The target is rebeccamycin O-methyltransferase from Coriobacteriia.

Target sequence: MEDIPAPSVLDVGCGTGMLSEQLLGALPSCRLTGIDLSPAMVERARARLAGRAEVREADAERLPFHDGVFDLVVCNDSFHHYPDPDRAAFQMWRVLRKGGALVLGDVWQPAPARAVMNAWMPFSHEGDVRIYSETELRAILGTWFQRVHWSRIGLTGCLVVASKG

Starting minibinder sequence: MEKFKRHARKRLEEAKKNGEWDDDKLRVEILFAGGAIFFKEAGAKSDDMDEVMDEVARKFAEAQVELEKIMAEVKAQ

Predicted structure:
Amino acid sequence: MEDIPAPSVLDVGCGTGMLSEQLLGALPSCRLTGIDLSPAMVERARARLAGRAEVREADAERLPFHDGVFDLVVCNDSFHHYPDPDRAAFQMWRVLRKGGALVLGDVWQPAPARAVMNAWMPFSHEGDVRIYSETELRAILGTWFQRVHWSRIGLTGCLVVASKG
Amino acid sequence: MEKFKRHARKRLEEAKKNGEWDDDKLRVEILFAGGAIFFKEAGAKSDDMDEVMDEVARKFAEAQVELEKIMAEVKAQ
């Protein structure tokens, strides 16, 4: 079996904890930590997860963890909101142990729709949002991660698996 | 693959029961959990990260096909 019987997992941008709850169902032996910048989201996640995971208020661009403490970092539907995606990518890479991986899910659009939505988003009241292309995500993550595997999911989503090496 | 399929079916049946079905959102959510499952399982069998990532990619491709089958089944119920 593995060296570490209970893998340590960090859910960056955990929101209300819905995905963390599903991860605990899928990997019941894992030690899950969730972080979100919003205190309201942290409160809701704590209620949902009911002590099955630690949830903290934290900034993805300044993760409050030592280098190399997690086996897996997961980030879903959050990356397109980060003002400095390069710094967020670095932080997620930094806290992963050697041989660890990032699993990142996010919104995606075909090039014409993506260009329109990205041009319109600065005028939206929804906050800063950028829909990244495959090339952009590979470039951002490839600065730190050894391998990056990008997949389109359906019409409007993508999934990335990236290894620290 | 069997753990992924059980997870997928459970999540899809929950979404149908609650009336919260969005195809692409469910696909990303379920396959996201699948990636974590496949990485953990492949990493338990190999210390070679290239082998692990190749296996994860193969399992992910298979999982997308299996997910479409399960989605169709749950929708039809």
């Amino acid at each position: 079996m593995e060296d570490i019987p209970a893998p340590s997992v960090l859910d960056v941008g955990c929101g209300t904890g819905m995905l963390s709850e599903q991860l605990l169902g899928a990997l019941p032996s894992c030690r899950l930590t969730g972080i979100d910048l919003s205190p309201a989201m942290v409160e809701r996640a704590r209620a949902r997860l009911a002590g099955r995971a630690e949830v903290r208020e934290a900034d993805a661009e300044r993760l409050p963890f030592h280098d190399g403490v997690f086996d897996l970092v997961v980030c879903n539907d959050s990356f397109h909101h980060y003002p400095d995606p390069d710094r967020a990518a670095f932080q997620m890479w930094r806290v992963l142990r050697k041989g660890g991986a990032l699993v990142l899910g996010d919104v995606w659009q075909p090039a014409p729709a993506r260009a329109v939505m990205n041009a319109w988003m600065p005028f939206s009241h929804e906050g800063d949002v950028r829909i990244y292309s495959e090339t952009e995500l590979r470039a951002i993550l490839g600065t730190w991660f050894q391998r990056v595997h990008w997949s389109r999911i359906g019409l409007t989503g993508c999934l990335v698996v990236a290894s620290k090496g | 693959m069997e753990k992924f399929k059980r997870h997928a079916r459970k999540r899809l049946e929950e979404a149908k029961k609650n009336g919260e079905w969005d195809d692409d959102k469910l696909r990303v959510e379920i396959l996201f959990a699948g990636g974590a499952i496949f990485f953990k399982e492949a990493g338990a069998k190999s210390d070679d990260m290239d082998e692990v990532m190749d296996e994860v990619a193969r399992k992910f491709a298979e999982a997308q096909v299996e997910l479409e089958k399960i989605m169709a089944e749950v929708k039809a119920q």

Nothing here is measured: the structures are computed, and every effect on binding is a prediction drawn from how a model judged the interface.

The first trial is D24→L, in the binder's second helix. The aspartate lies against G154 and L155 in a target loop, where it hydrogen-bonds to the backbone of L155 and T156 and to the T156 side chain. The edit is predicted to be harmful, so the starting sequence remains the working design. The model cannot place the leucine with any certainty. A leucine side chain cannot accept hydrogen bonds, so the likely cost is the loss of a polar anchor on this loop.

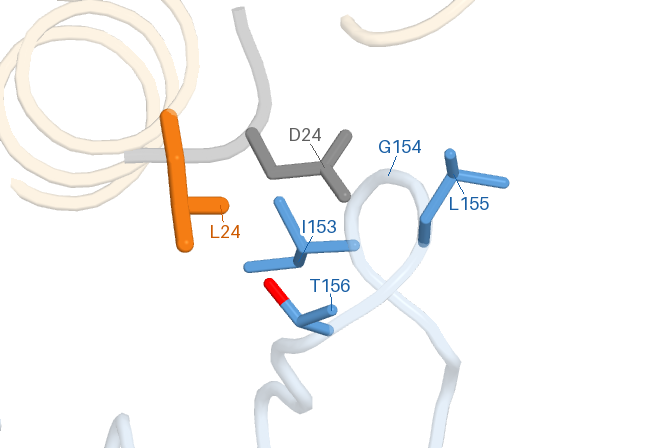
D24→L beside target residues I153, G154, L155 and T156, with the old side chain in gray, the new one in orange and the target's residues in blue. The close-ups each come from a single predicted structure, whose polar contacts are dashed; only those that persist from model to model count as bonds in the text.

One helical turn along comes V28→N, replacing a valine that rests on the target's I153 and G157. Predicted binding is about the same, and the edit is not kept. The asparagine only grazes those residues, while the binder's D24 loses its packing on the target loop and its hydrogen bond to L155. The contacts do not explain why these losses cost so little.

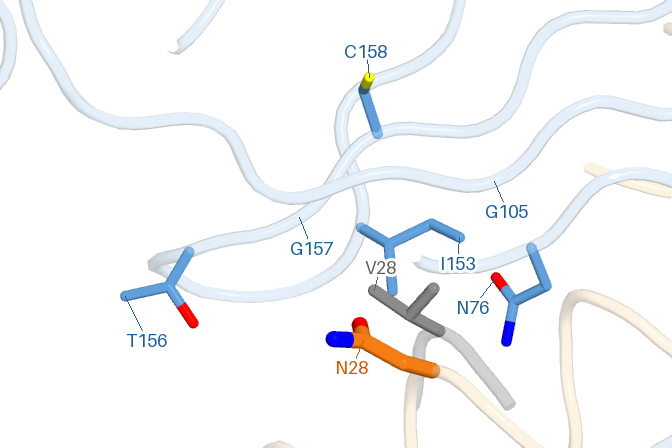
V28→N with target residues I153 and G157 and their neighbours.

K40→L changes a lysine, further along the second helix, that lies against the target's P7 and L27. This variant is expected to be a much stronger binder, and it becomes the working design. Leucine keeps the contact with P7 and reaches the target's L72 in place of L27. Elsewhere, binder F32 loses touch with target L104, and binder I37 with target A26. Proline and leucine make a nonpolar patch, so the gain probably comes from covering it without having to strip water from a charged group.

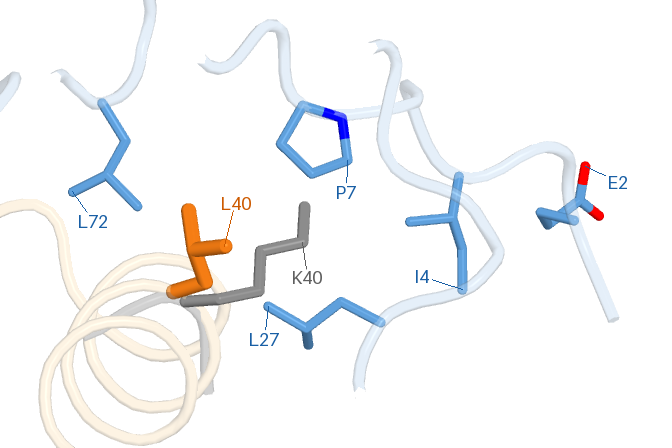
K40→L among target residues P7, L27 and L72.

In the first helix, K3→Y replaces a lysine that only brushes the target's A26 and L27. The edit is predicted to be neutral, and the lysine stays. Tyrosine meets the target's M1 and hydrogen-bonds to the backbone of A26. Other contacts shift in both directions: binder R11 gains a hydrogen bond to target Q22 and binder F32 packs more widely, but binder H7 and I37 come away from target Q22 and L27, respectively. These changes may simply cancel.

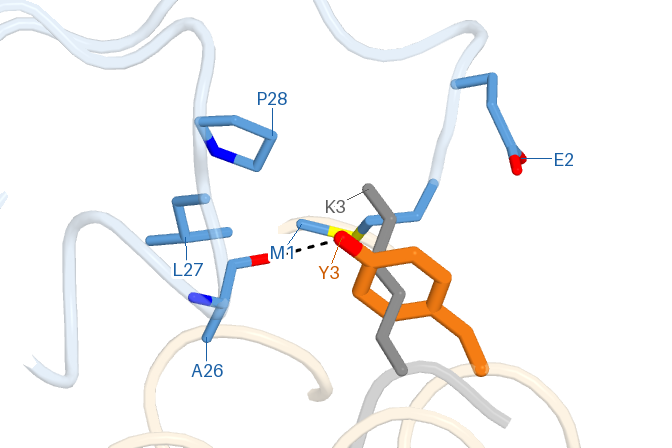
K3→Y near target residues M1, A26 and L27.

D50→E lengthens an acidic side chain in the third helix. The aspartate forms a salt bridge with the target's R147, and a backbone hydrogen bond also links the pair. The swap is predicted to be harmless, without a gain that would carry it forward. Glutamate retains the salt bridge but not the hydrogen bond, which suggests that the exact geometry here matters little.

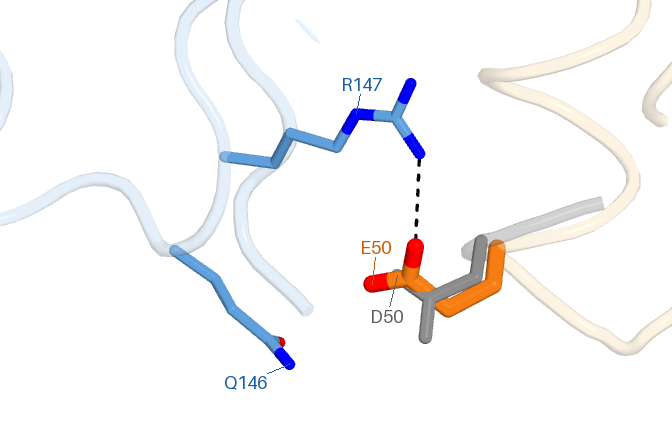
D50→E beside target residues Q146 and R147.

Back in the second helix, A33→I enlarges an alanine that scarcely reaches the target's L23. The edit is predicted to be helpful and joins L40 in the working design. Isoleucine sits against both Q22 and L23 on a target helix. The binder's E29 gives up its packing on Q22, while its R27 makes contact with target I153. The alanine probably leaves a gap that a larger nonpolar side chain can fill.

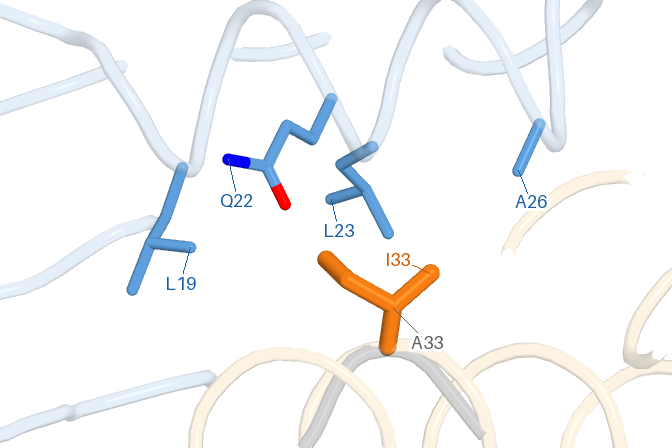
A33→I facing target residues L19, Q22, L23 and A26.

L31→M exchanges a leucine lying on the target's I153 for a more flexible, unbranched side chain. The variant is expected to be neither a stronger nor a weaker binder, so leucine is retained. Methionine touches I153 too, although binder R27 and F60 both lose that residue and F60 picks up target V161. Either nonpolar side chain seems able to cover this spot.

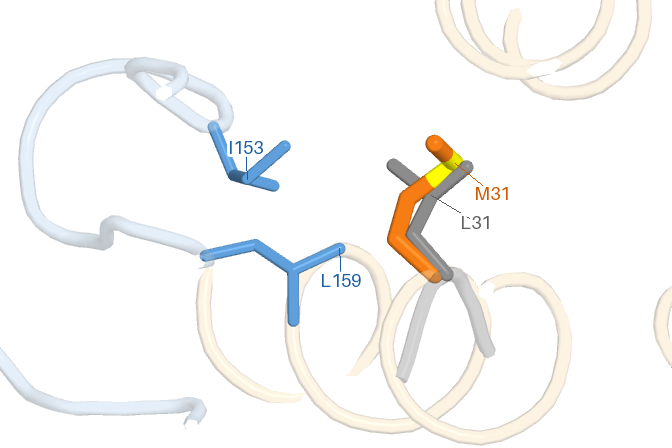
L31→M with target residues I153 and L159.

Next is M49→Q, in the third helix, where methionine leans on G99 in a target loop. Predicted binding hardly moves, and the working design is unchanged. Glutamine makes the same contact. Since it is similar in length but polar, the position does not appear to depend on burying a hydrophobic group.

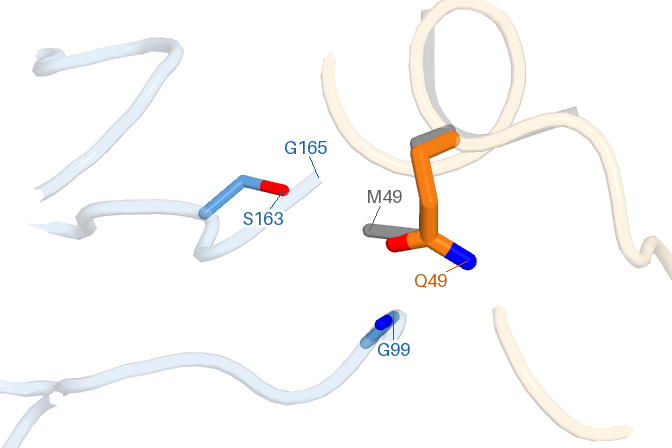
M49→Q near target residues G99, S163 and G165.

A57→T alters an alanine that sits against H149 on a target strand. This edit is predicted to be harmless but no help, and it is set aside. Threonine also touches H149 and finds no new partner. There seems to be room for its extra bulk, but little for its hydroxyl to do.

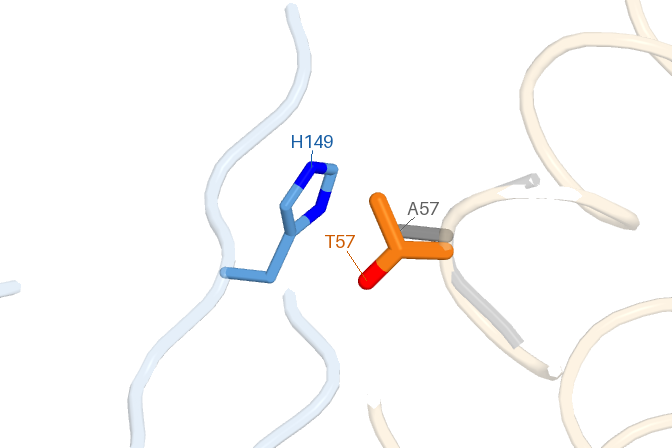
A57→T beside target residue H149.

D54→Q removes the charge from an aspartate that, like the binder's D50, forms a salt bridge with target R147. The variant is expected to bind about as well as the working design, which keeps its aspartate. Glutamine makes no lasting contact with the target. The bridge may be worth little because D50 can still pair with the arginine, or because water competes for such charges.

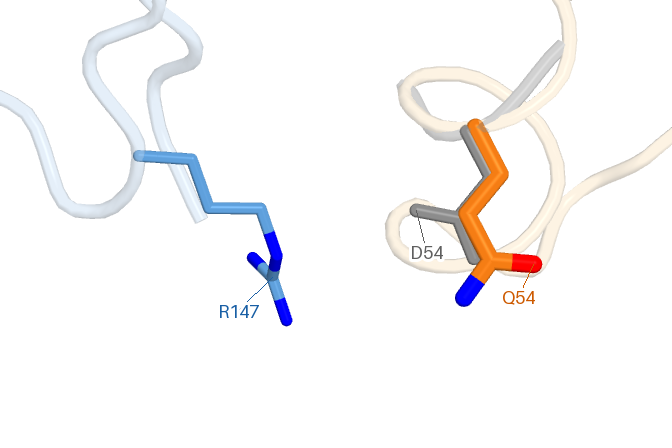
D54→Q with target residue R147.

D54→S puts a short polar side chain in place of the same partner of target R147. The predicted effect is again negligible, and the edit is dropped. Serine has no stable hold on the target either. With neutral residues of different lengths both tolerated, this salt bridge looks dispensable.

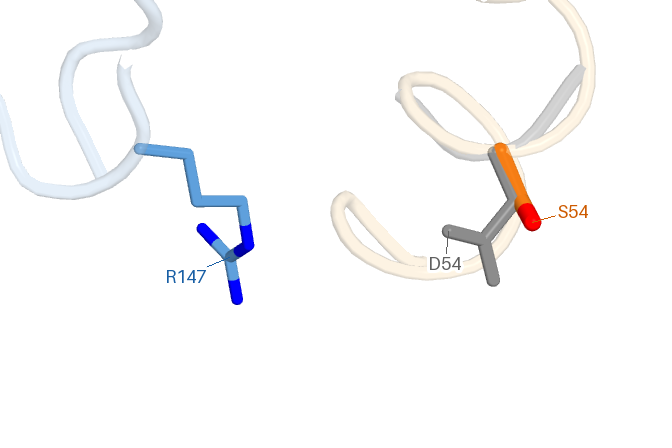
D54→S with target residue R147.

F32→W enlarges an aromatic ring in the middle of the second helix. The phenylalanine nestles between L19 on a target helix and V74, C75, N76, V103 and L159 on the target's strands. The edit is predicted to be neutral, so phenylalanine stays. Tryptophan keeps all those contacts, adds target L104, and hydrogen-bonds to the backbone of C75 and V103. The cost of fitting a larger ring and burying its polar nitrogen may offset these additions. A richer set of contacts need not mean stronger predicted binding.

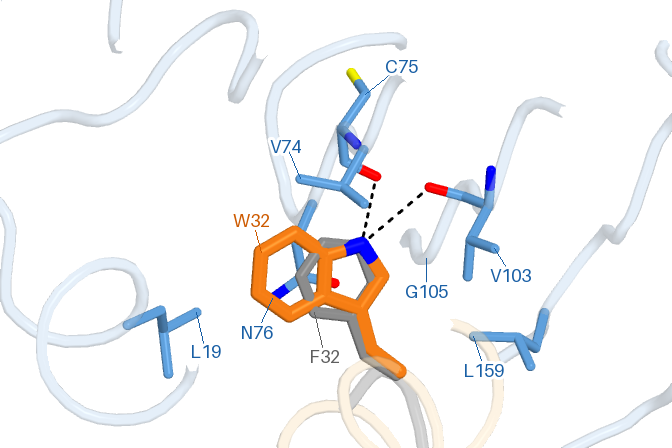
F32→W among target residues L19, V74, C75, N76, V103 and L159.

F60→L trims a third-helix phenylalanine that spans the target's S151, I153 and L159. The result is expected to be a stronger binder, and L60 enters the working design alongside I33 and L40. Leucine touches only L159, so the contacts alone do not account for the gain. One possibility is that the rigid ring crowds the target's sheet, whereas a smaller side chain lets the helix settle more comfortably.

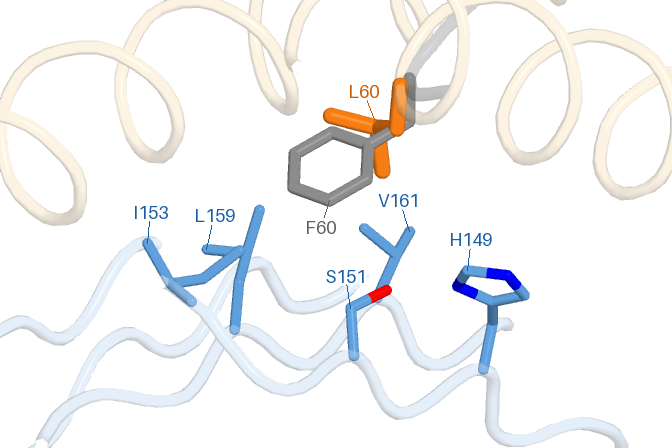
F60→L over target residues S151, I153 and L159.

L60→V shortens that leucine, which rests on target L159. Little changes in predicted binding, and the working design keeps leucine. Valine still reaches L159, while binder D24 gains contact with target L155 and binder R27 loses target I153. This fits the idea that a modest aliphatic side chain is enough at position 60.

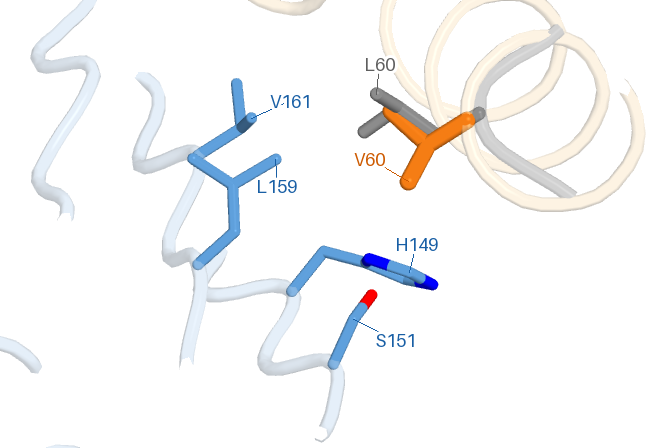
L60→V with target residues H149, S151, L159 and V161.

M53→S replaces a methionine stretched across the target's R147, V161 and S163. The edit is predicted to be harmless, though it brings no benefit and is not adopted. Serine makes only glancing contact with R147 and S163, and the binder's M49 shifts from target G99 to Q146 and S163. That movement may partly make up for the missing bulk.

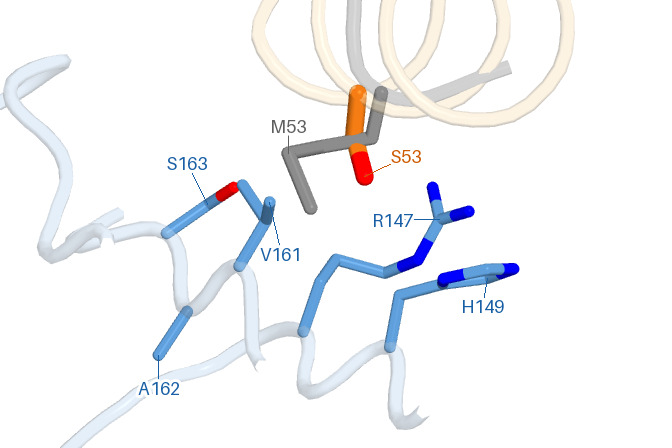
M53→S near target residues R147, V161 and S163.

I37→V takes a methyl group from a second-helix isoleucine that touches the target's L27. The variant is expected to be an equally good binder, and isoleucine remains. Valine preserves the contact, and the binder's L40 now reaches L27 as well, so this nonpolar patch probably stays covered.

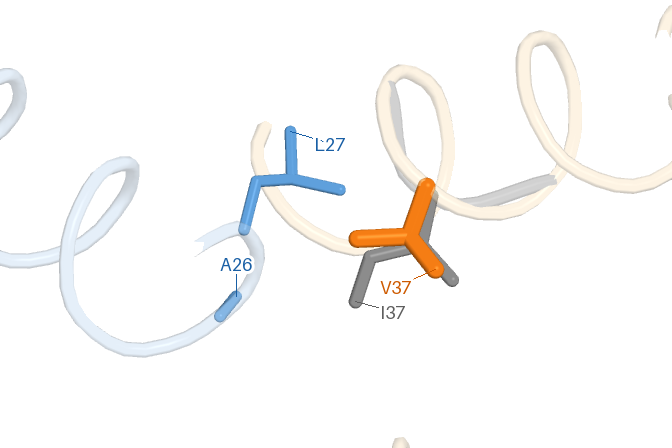
I37→V beside target residues A26 and L27.

M49→I places a branched side chain where the working design's methionine now touches target G99 and G165. No real change in binding is predicted, and the edit is left out. Isoleucine trades G99 for the target's Q146, R147 and S163 while keeping G165. Its wider reach earns nothing, which suggests that packing at this position contributes little.

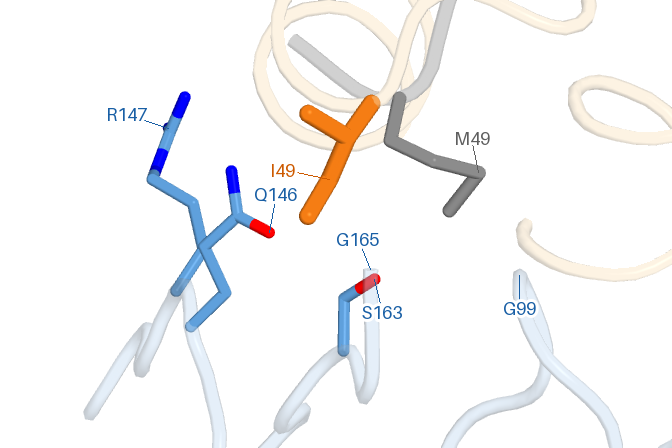
M49→I among target residues G99, Q146, R147, S163 and G165.

M49→P swaps the same methionine, with its contacts to target G99 and G165, for proline. This too is predicted to be neutral, and methionine is kept. Proline touches only G165. It often disrupts helices, but position 49 probably lies close enough to the start of the third helix to accommodate it.

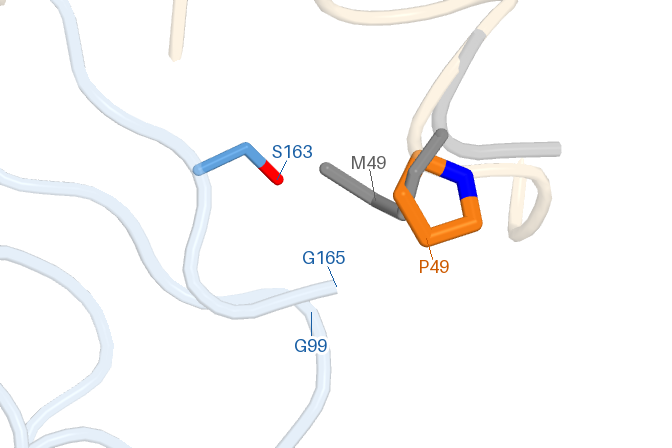
M49→P near target residues G99, S163 and G165.

The best design overall carries A33→I + K40→L + F60→L. It is expected to be a much stronger binder than the starting design, and its interface is modelled with confidence.

Final sequence: MEKFKRHARKRLEEAKKNGEWDDDKLRVEILFIGGAIFFLEAGAKSDDMDEVMDEVARKLAEAQVELEKIMAEVKAQ

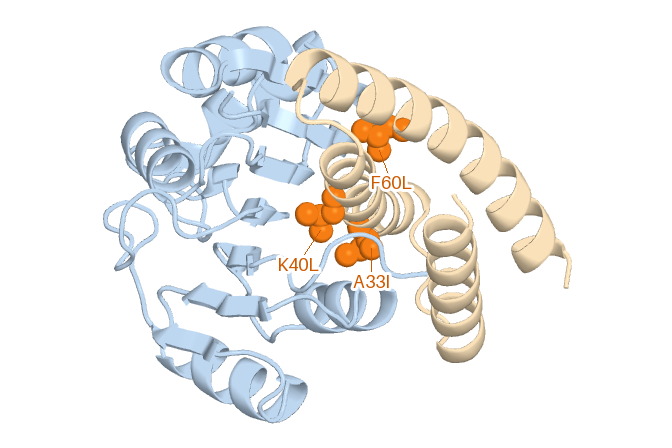
The whole final complex, with the target in pale blue, the binder in pale orange and the side chains from A33→I + K40→L + F60→L as orange spheres.

The predictions favor a binder whose second and third helices present nonpolar side chains sized to fit the target's surface. Leucine in place of lysine at binder position 40, against target P7 and L72, gives the largest predicted gain. Position 33 does better with isoleucine than alanine against target Q22 and L23. Position 60, over target L159, prefers leucine to phenylalanine, with valine about as good as leucine. At the centre, binder position 32 fits an aromatic ring between the target's helix and strands, and either phenylalanine or tryptophan serves. Binder positions 31 and 37 accept the similar nonpolar residues tried.

Among polar contacts, the predictions favor keeping the binder's D24, which hydrogen-bonds to the target loop at L155 and T156. The binder's salt bridges to target R147 look less demanding, since position 50 accepts glutamate and position 54 can lose its charge. Binder positions 3, 28, 49, 53 and 57 also tolerate the edits tried, at least one at a time. The choices to avoid, on these predictions, are a nonpolar residue such as leucine at 24, a charged lysine at 40, a side chain as small as alanine at 33 and a bulky phenylalanine at 60.